Mutating a nanobody against major sperm protein from Meloidogyne

Target, major sperm protein: MESLSISPTIARCLSEGDHFYISIRNEGETRFAFKIKISNTAYYKVSENYGFVNPTSTKIIGILRLNGRPGNTKLCVCFATTQPNETQTPNSIIPQGSDGEFYKLIILKAVPHFEQNNALSNSVSDD

Starting nanobody, numbered sequentially along the chain: DVQLQASGGGSVQAGGSLRLSCVASQNLDPNAPAGWYRQVPGSQRERVALILFDLTGYAGSVEGRFTISRDNAKNSIYLQMNNLKPEDSAVYYCRAEDGGDYWGQGTQVTVSS

The predicted pose of the binder on its target:
């Protein structure tokens, strides 16, 4: 578990529309199945909702923010240990309604365009 | 450096269709974000459509009428625009984020009522 990490733990985006990435980094020797749960799916699309992260690998997941109200949303990545030769699909291993063996949390912070513009001009998130 | 060439604009009556094309000068990362933006004189450029991996997203004003797509073999990004309205009239710009931030030169779309 110490060898499995997710970044970022807080992701900021424009509430009018944006995109960003999260990464699941597995530096250990255990293979994991994962499932992504979002507390408000009306405003976010995810490139891969279920999958595996192999030992010594990093999984990159794209997140698309749709136009909607500003605010915070919880994204949970739920995990279960698997064998290297596992033949079940990730959604069989972590079925609907299950949180797996443990989870890691990311806070998605959607802010309106003018609040983004109050920051330093090094942001190019909507470009 | 990547250069983007936008084309396919023109004049059309309301209810008509146009297909915009954007050709990149080199291979793009097939997972790199790409999109279409539009600008009316005196206004800020607004995002119309985005493609990220196999996800697509649209501005509310065009959802259901516009479709973004990508052909990686042709280094091209497309915007199919159906049921066009006079308020869709603008200069349309393509954008790609592939190691840098690249913009097309724009193509004019004019929709008459």
């Amino acid at each position: 578990m110490e060898s499995l990490s997710i970044s970022p733990t807080i992701a900021r985006c424009l509430s009018e529309g944006d995109h960003f990435y999260i990464s699941i980094r597995n530096e250990g020797e255990t293979r994991f199945a994962f499932k992504i749960k979002i507390s408000n799916t009306a405003y976010y699309k995810v490139s891969e909702n279920y999958g595996f992260v192999n030992p010594t690998s990093t999984k990159i997941i794209g997140i698309l923010r749709l136009n909607g109200r500003p605010g915070n949303t919880k994204l949970c990545v739920c995990f279960a240990t698997t064998q290297p030769n596992e033949t079940q699909t990730p959604n069989s291993i972590i079925p609907q309604g299950s949180d797996g063996e443990f989870y890691k949390l990311i806070i998605l912070k959607a802010v309106p365009h003018f609040e983004q513009n109050n920051a330093l001009s090094n942001s190019v998130s909507d470009d | 450096d990547v250069q983007l060439q936008a084309s396919g604009g023109g004049s059309v009556q309301a209810g008509g269709s146009l297909r915009l094309s954007c050709v990149a000068s080199q291979n793009l990362d097939p997972n790199a974000p790409a999109g279409w933006y539009r600008q009316v004189p005196g206004s800020q450029r607004e995002r119309v459509a985005l493609i990220l991996f196999d996800l697509t997203g649209y501005a509310g004003s065009v959802e259901g009428r516009f479709t973004i797509s990508r052909d990686n073999a042709k280094n091209s990004i497309y915007l199919q625009m159906n049921n066009l309205k006079p308020e869709d009239s603008a200069v349309y710009y393509c954008r790609a984020e592939d190691g840098g931030d690249y913009w097309g030169q724009g193509t004019q779309v004019t929709v008459s009522s």

All structures and mutation effects here come from computation, with nothing measured by experiment.

1. Problem: With the starting nanobody as the current lead, how does L55F in CDR2 fare? Solution: It ranks worse. The binder's Leu55 rests against the target's Lys45, Val46, Ser47 and Leu64, whereas the Phe55 mutant cannot be placed reliably on the target. Both side chains are hydrophobic, so the rigid ring may simply be the wrong shape. Leu55 stays.

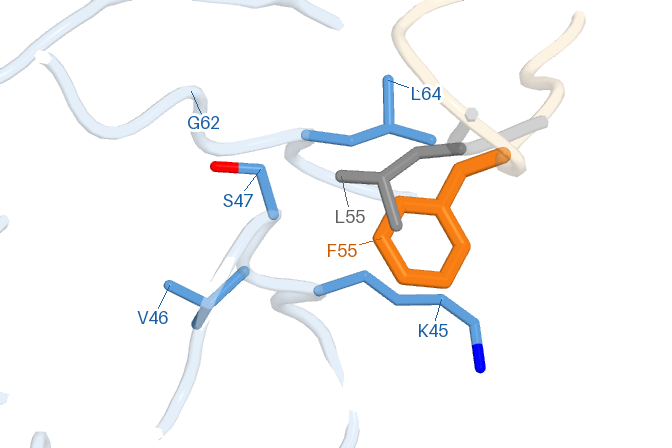
L55F is shown near target Lys45, Val46, Ser47 and Leu64, with the old side chain gray, the new one orange and target residues blue. The close-ups each come from a single predicted structure, whose polar contacts are dashed; a bond that most other predictions lack is treated as absent in the text.

2. Problem: What does E97L in CDR3 do? Solution: Predicted binding is reduced. The binder's Glu97 forms a hydrogen bond with the target's His19, which a leucine side chain cannot do. That loss plausibly explains why the mutant's position on the target becomes uncertain, and the mutation is dropped.

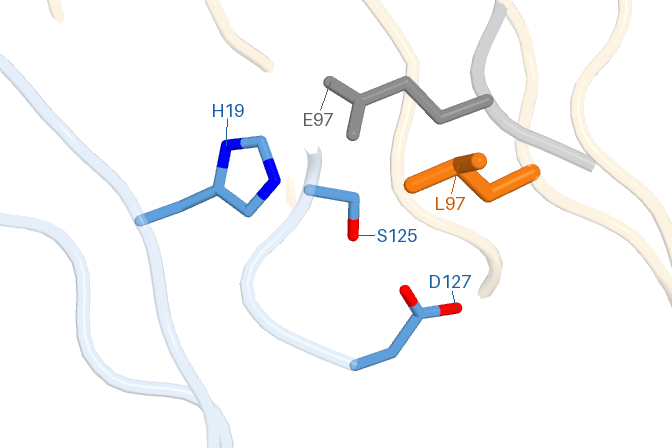
E97L is shown with target His19, Ser125 and Asp127.

3. Problem: How does the calculation treat F53H in CDR2? Solution: It is disfavored. The binder's Phe53 lies against the target's Tyr21, Ser47 and Gly62, but with histidine no dependable complex emerges. A smaller, more polar ring probably covers this patch less well, so Phe53 is kept.

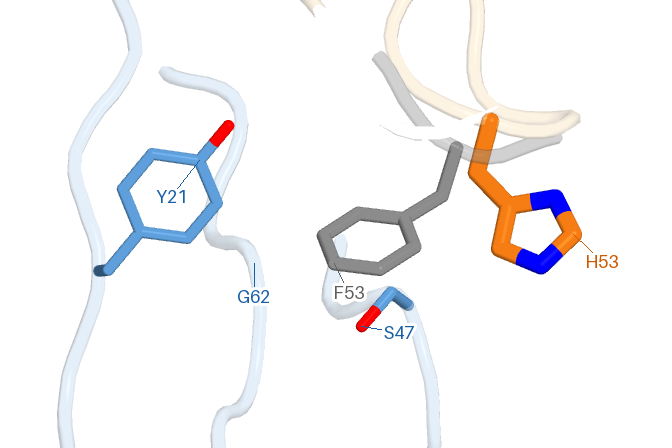
F53H is shown with target Tyr21, Ser47 and Gly62.

4. Problem: What about F53N at the same position? Solution: This mutant ranks worse too. Asparagine offers a small polar amide in place of the ring that met the target's Tyr21, Ser47 and Gly62, and the binding geometry is again uncertain. The site appears to prefer a nonpolar surface.

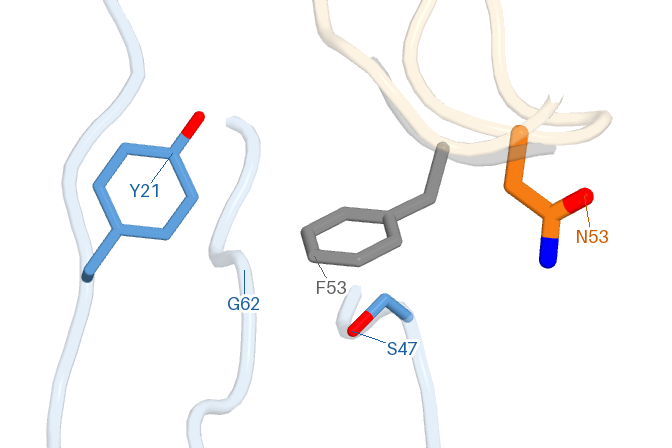
F53N is shown with target Tyr21, Ser47 and Gly62.

5. Problem: How does R95K in CDR3 compare with the current lead? Solution: Predicted binding is essentially unchanged. The binder's Arg95 only grazes the target's Asp126, and Lys95, though still positive, makes no lasting contact. Such a marginal interaction seems to contribute little, and the mutation is not adopted.

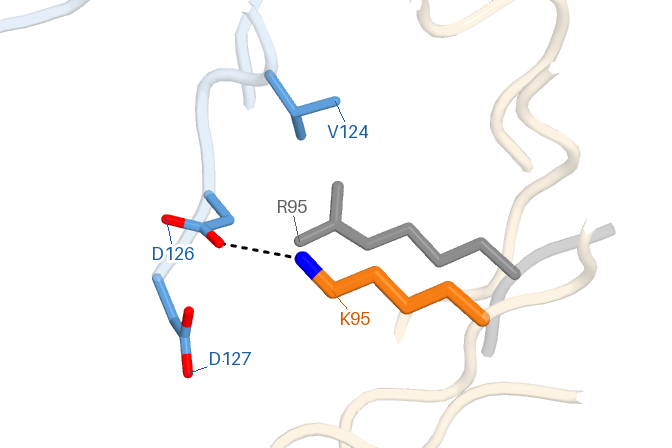
R95K is shown with target Val124, Asp126 and Asp127.

6. Problem: What is the effect of E97R in CDR3? Solution: The mutant is predicted to bind worse. Arginine reverses the charge and replaces the acceptor in the hydrogen bond to the target's His19 with a longer side chain that donates. The model finds no convincing arrangement, suggesting that polarity alone is insufficient. Glu97 remains.

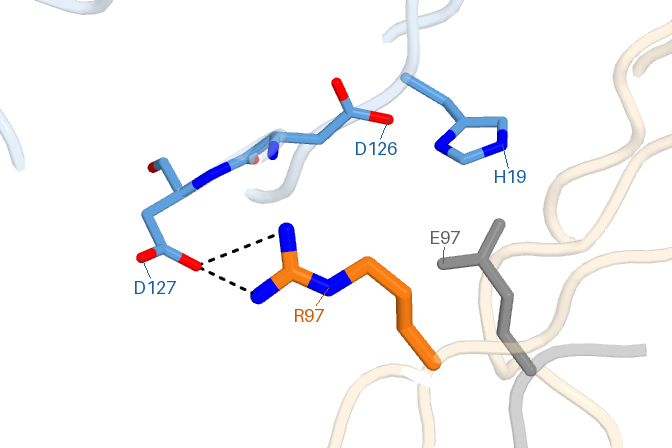
E97R is shown with target His19, Asp126 and Asp127.

7. Problem: How does L52V in CDR2 rank? Solution: It ranks worse. The binder's Leu52 touches Tyr21 and Gly62 on the target's strands, while the valine mutant has no well-defined placement. Valine is shorter and branches close to the backbone, so it may fail to reach that surface. It is discarded.

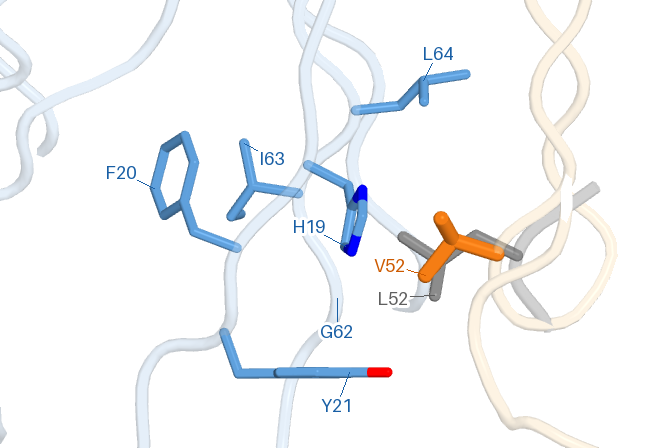
L52V is shown with target His19, Phe20, Tyr21, Gly62, Ile63 and Leu64.

8. Problem: What follows from L50Y in CDR2? Solution: The calculation disfavors it. The binder's Leu50 sits against the target's His19 and Leu64, and with tyrosine the modelled complex becomes unreliable. A long ring with a polar tip may crowd a space that suits leucine, so Leu50 stays.

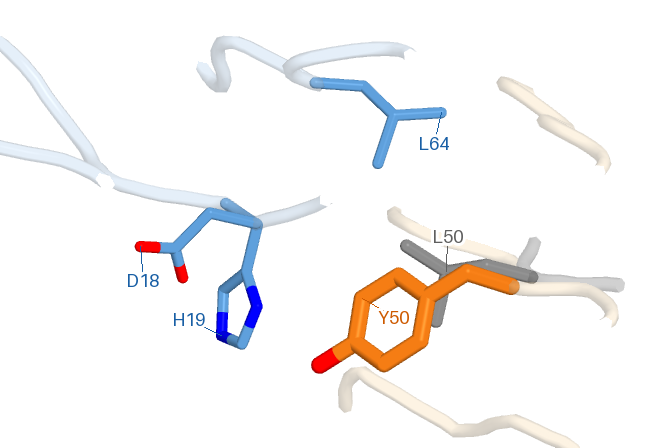
L50Y is shown with target Asp18, His19 and Leu64.

9. Problem: How does R95H in CDR3 fare? Solution: It ranks about level with the current lead. The faint touch of the binder's Arg95 on the target's Asp126 disappears, and His95 gains no consistent partner. As with lysine, little seems to depend on this side chain, and Arg95 is retained.

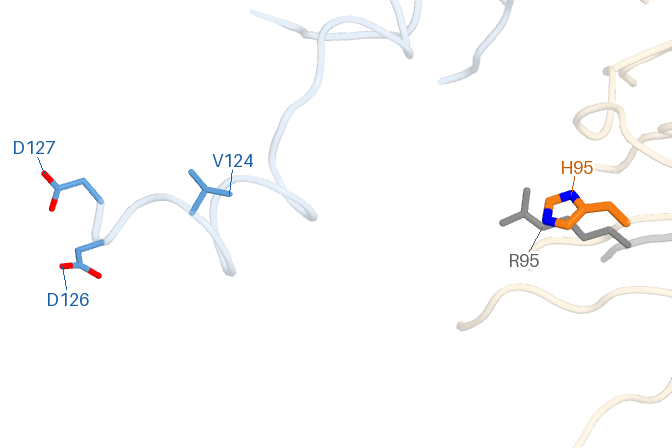
R95H is shown with target Val124, Asp126 and Asp127.

10. Problem: What does L55R in CDR2 do? Solution: Predicted binding is reduced. Arginine brings length and positive charge to the spot where leucine meets the target's Lys45, Val46, Ser47 and Leu64, and no trustworthy complex results. Poor fit is a likely cause, perhaps compounded by repulsion from Lys45. Leu55 is kept.

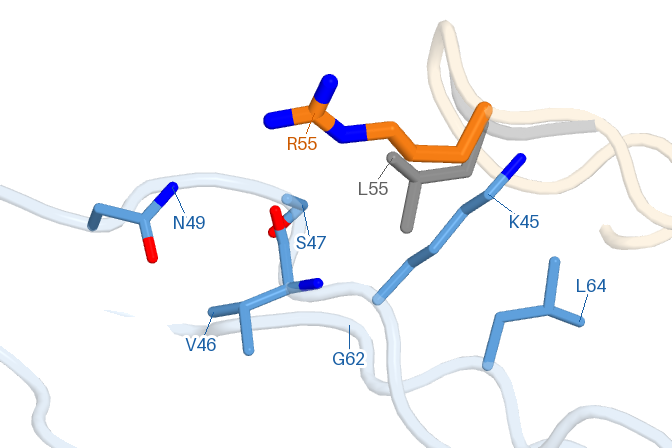
L55R, laid onto the current lead's pose, is shown with target Lys45, Val46, Ser47, Asn49 and Leu64.

11. Problem: What is the effect of D101N in CDR3? Solution: The ranking hardly moves. Neither the binder's Asp101 nor its neutral counterpart Asn101 maintains contact with the target, which probably explains why removing the charge matters so little. The mutation is not carried forward.

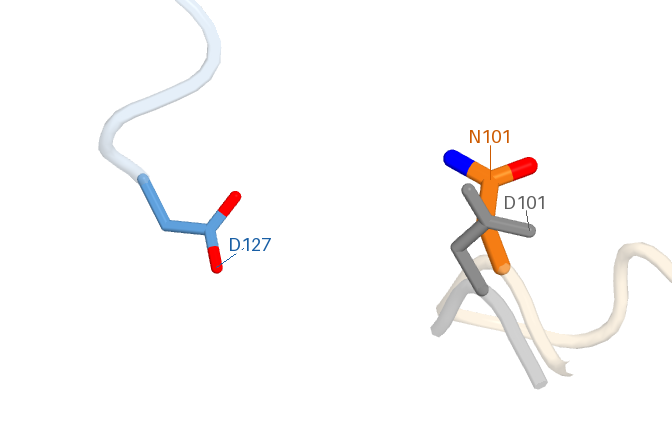
D101N is shown with target Asp127.

12. Problem: How is E97H in CDR3 judged? Solution: It is disfavored by the calculation. Histidine can form hydrogen bonds, but the mutant's placement is doubtful, with no dependable substitute for glutamate's bond to the target's His19. Taken with leucine and arginine, this suggests that the carboxylate's charge or geometry matters. Glu97 stays.

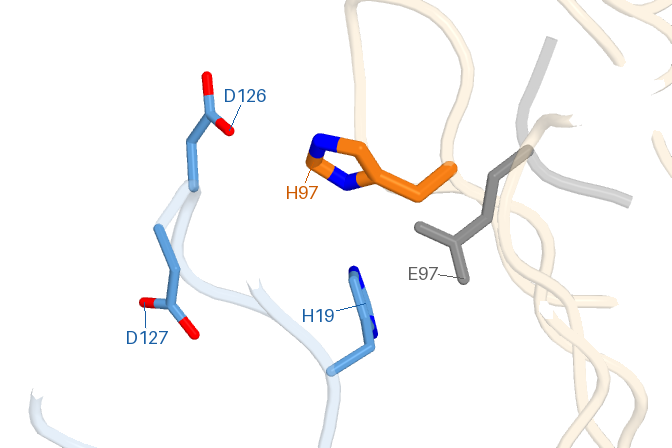
E97H is shown with target His19, Asp126 and Asp127.

13. Problem: How does L55V in CDR2 compare? Solution: The mutant is predicted to bind worse, and its orientation on the target is unresolved. Valine remains hydrophobic but is probably too short to span the target's Lys45, Val46, Ser47 and Leu64 as leucine does. The current lead stands.

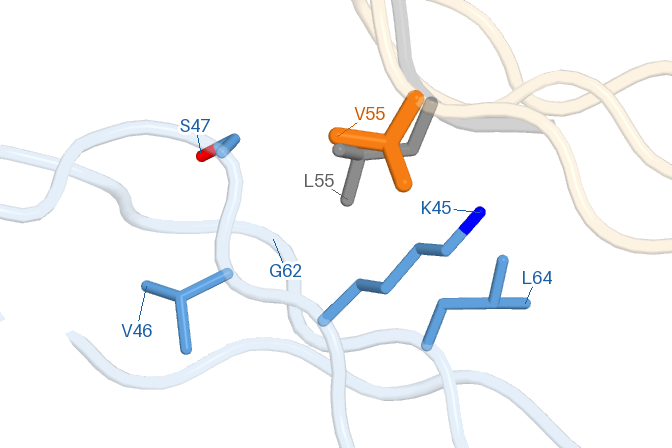
L55V is shown with target Lys45, Val46, Ser47, Gly62 and Leu64.

14. Problem: What about L55Y at the same position? Solution: It ranks worse. Leucine's contacts with the target's Lys45 to Ser47 and Leu64 give way to another uncertain complex. With aromatic, charged and smaller replacements all disfavored, the site seems to select for leucine's size and shape, and Leu55 remains.

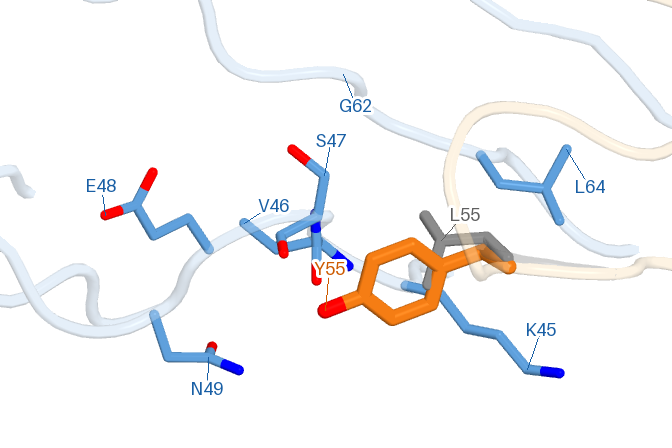
L55Y, laid onto the current lead's pose, is shown with target Lys45, Val46, Ser47, Glu48, Asn49 and Leu64.

15. Problem: What follows from L52Y in CDR2? Solution: Predicted binding is improved. Where Leu52 met the target's Tyr21 and Gly62, Tyr52 lies against His19, Phe20, Gly62 and Ile63 and forms a hydrogen bond with the backbone of Phe20. The binder's Leu55 also gains target Ile63, while its Phe53 loses Tyr21. Longer reach and a polar anchor probably account for the gain, consistent with the shorter valine faring worse. This mutant becomes the current lead.

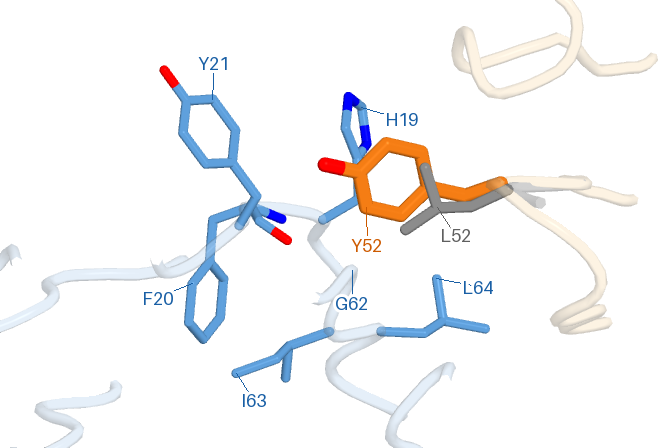
L52Y is shown with target His19, Phe20, Tyr21, Gly62, Ile63 and Leu64.

16. Problem: How does D54N in CDR2 fare when added to L52Y? Solution: The calculation favors it. The binder's Asp54 only brushed the target's Ser47, whereas Asn54 settles against that residue and forms a hydrogen bond with its backbone. Elsewhere, the binder's Phe53 gains target Ile60 and its Leu50 loses Leu64. A neutral amide can both donate and accept hydrogen bonds and is easier to bury than a carboxylate, which may explain the preference. The current lead now carries L52Y and D54N.

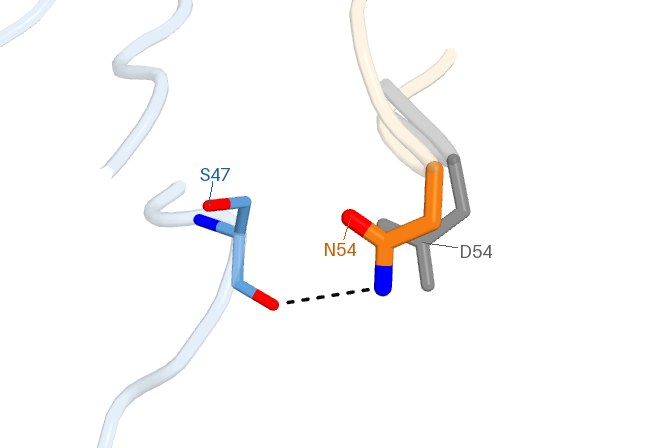
D54N is shown with target Ser47.

17. Problem: What does F53Y in CDR2 do in this background? Solution: It ranks worse. The binder's Tyr53 keeps phenylalanine's contacts with the target's Ser47 and Gly62 but loses Ile60. Its neighbor Asn54 loses both its packing and its hydrogen bond at Ser47, although binder Leu50 regains target Leu64. The added hydroxyl may nudge the loop out of place, and like histidine and asparagine it brings polarity to a site that seems to prefer none. Phe53 is kept.

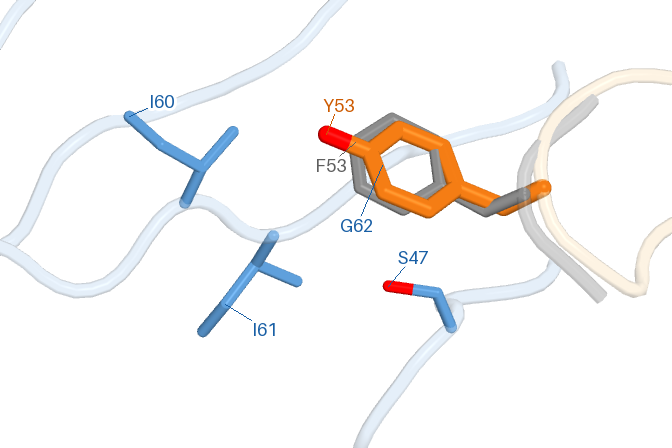
F53Y is shown with target Ser47, Ile60, Ile61 and Gly62.

18. Problem: How does P33Y in CDR1 compare with the current lead? Solution: The mutant is predicted to bind better. The binder's Tyr33 rests against the target's His19, as Pro33 did, so its own contacts do not explain the gain. However, the nanobody shifts on the target: its Leu50 recovers Leu64, and its Phe53 regains Tyr21 and adds Ile61. Replacing a compact, backbone-constraining proline with a large aromatic residue may let CDR2 seat more fully. The mutation is kept.

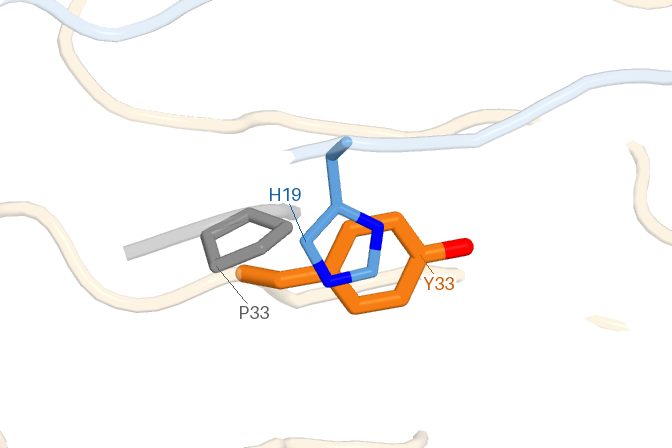
P33Y is shown with target His19.

The best design overall carries P33Y, L52Y and D54N. It ranks far better than the starting nanobody, and its interface is predicted with confidence.

Final nanobody: DVQLQASGGGSVQAGGSLRLSCVASQNLDPNAYAGWYRQVPGSQRERVALIYFNLTGYAGSVEGRFTISRDNAKNSIYLQMNNLKPEDSAVYYCRAEDGGDYWGQGTQVTVSS

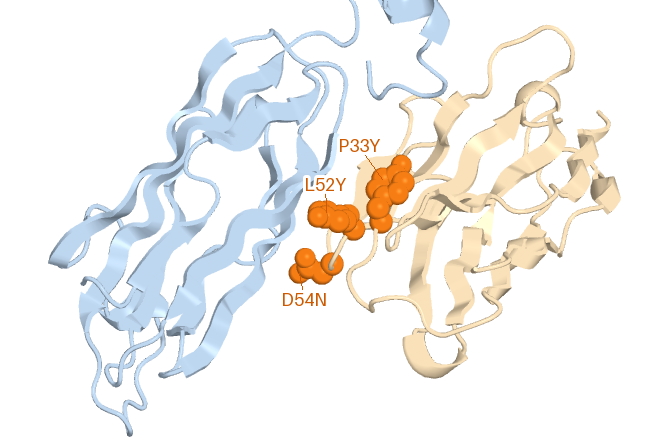
The final complex is shown with the target pale blue, the binder pale orange and the side chains that differ from the start as orange spheres.

The predictions favor a binder whose CDR2 covers the target's strands at His19 to Tyr21, Lys45 to Val46 and Ile60 to Leu64, along with the loop residue Ser47. Binder position 52 is best served by tyrosine, which combines broad packing with hydrogen bonds to the target backbone at Phe20 and, in the final complex, Tyr21. Position 53 calls for a nonpolar aromatic ring across target Tyr21, Ser47 and Ile60 to Gly62, and position 54 for a neutral amide that bonds to the Ser47 backbone. Leucine suits position 55, against target Lys45 to Ser47, Ile63 and Leu64, and position 50, against Leu64.

Outside CDR2, the calculation favors surrounding the target's His19 with an aromatic residue at binder position 33 and a hydrogen-bonding glutamate at 97. The final model also has a backbone hydrogen bond from binder Thr56 to target Lys45, and the binder's framework residues Glu46 and Arg47 touch target Val124, but none of these positions was mutated.

The predictions argue against tyrosine at binder position 50, a shorter side chain at 52, polar groups at 53, bulkier, smaller or positively charged residues at 55, and loss of the carboxylate at 97. The mutations tried at 95 and 101, which have little or no contact with the target, leave predicted binding about the same.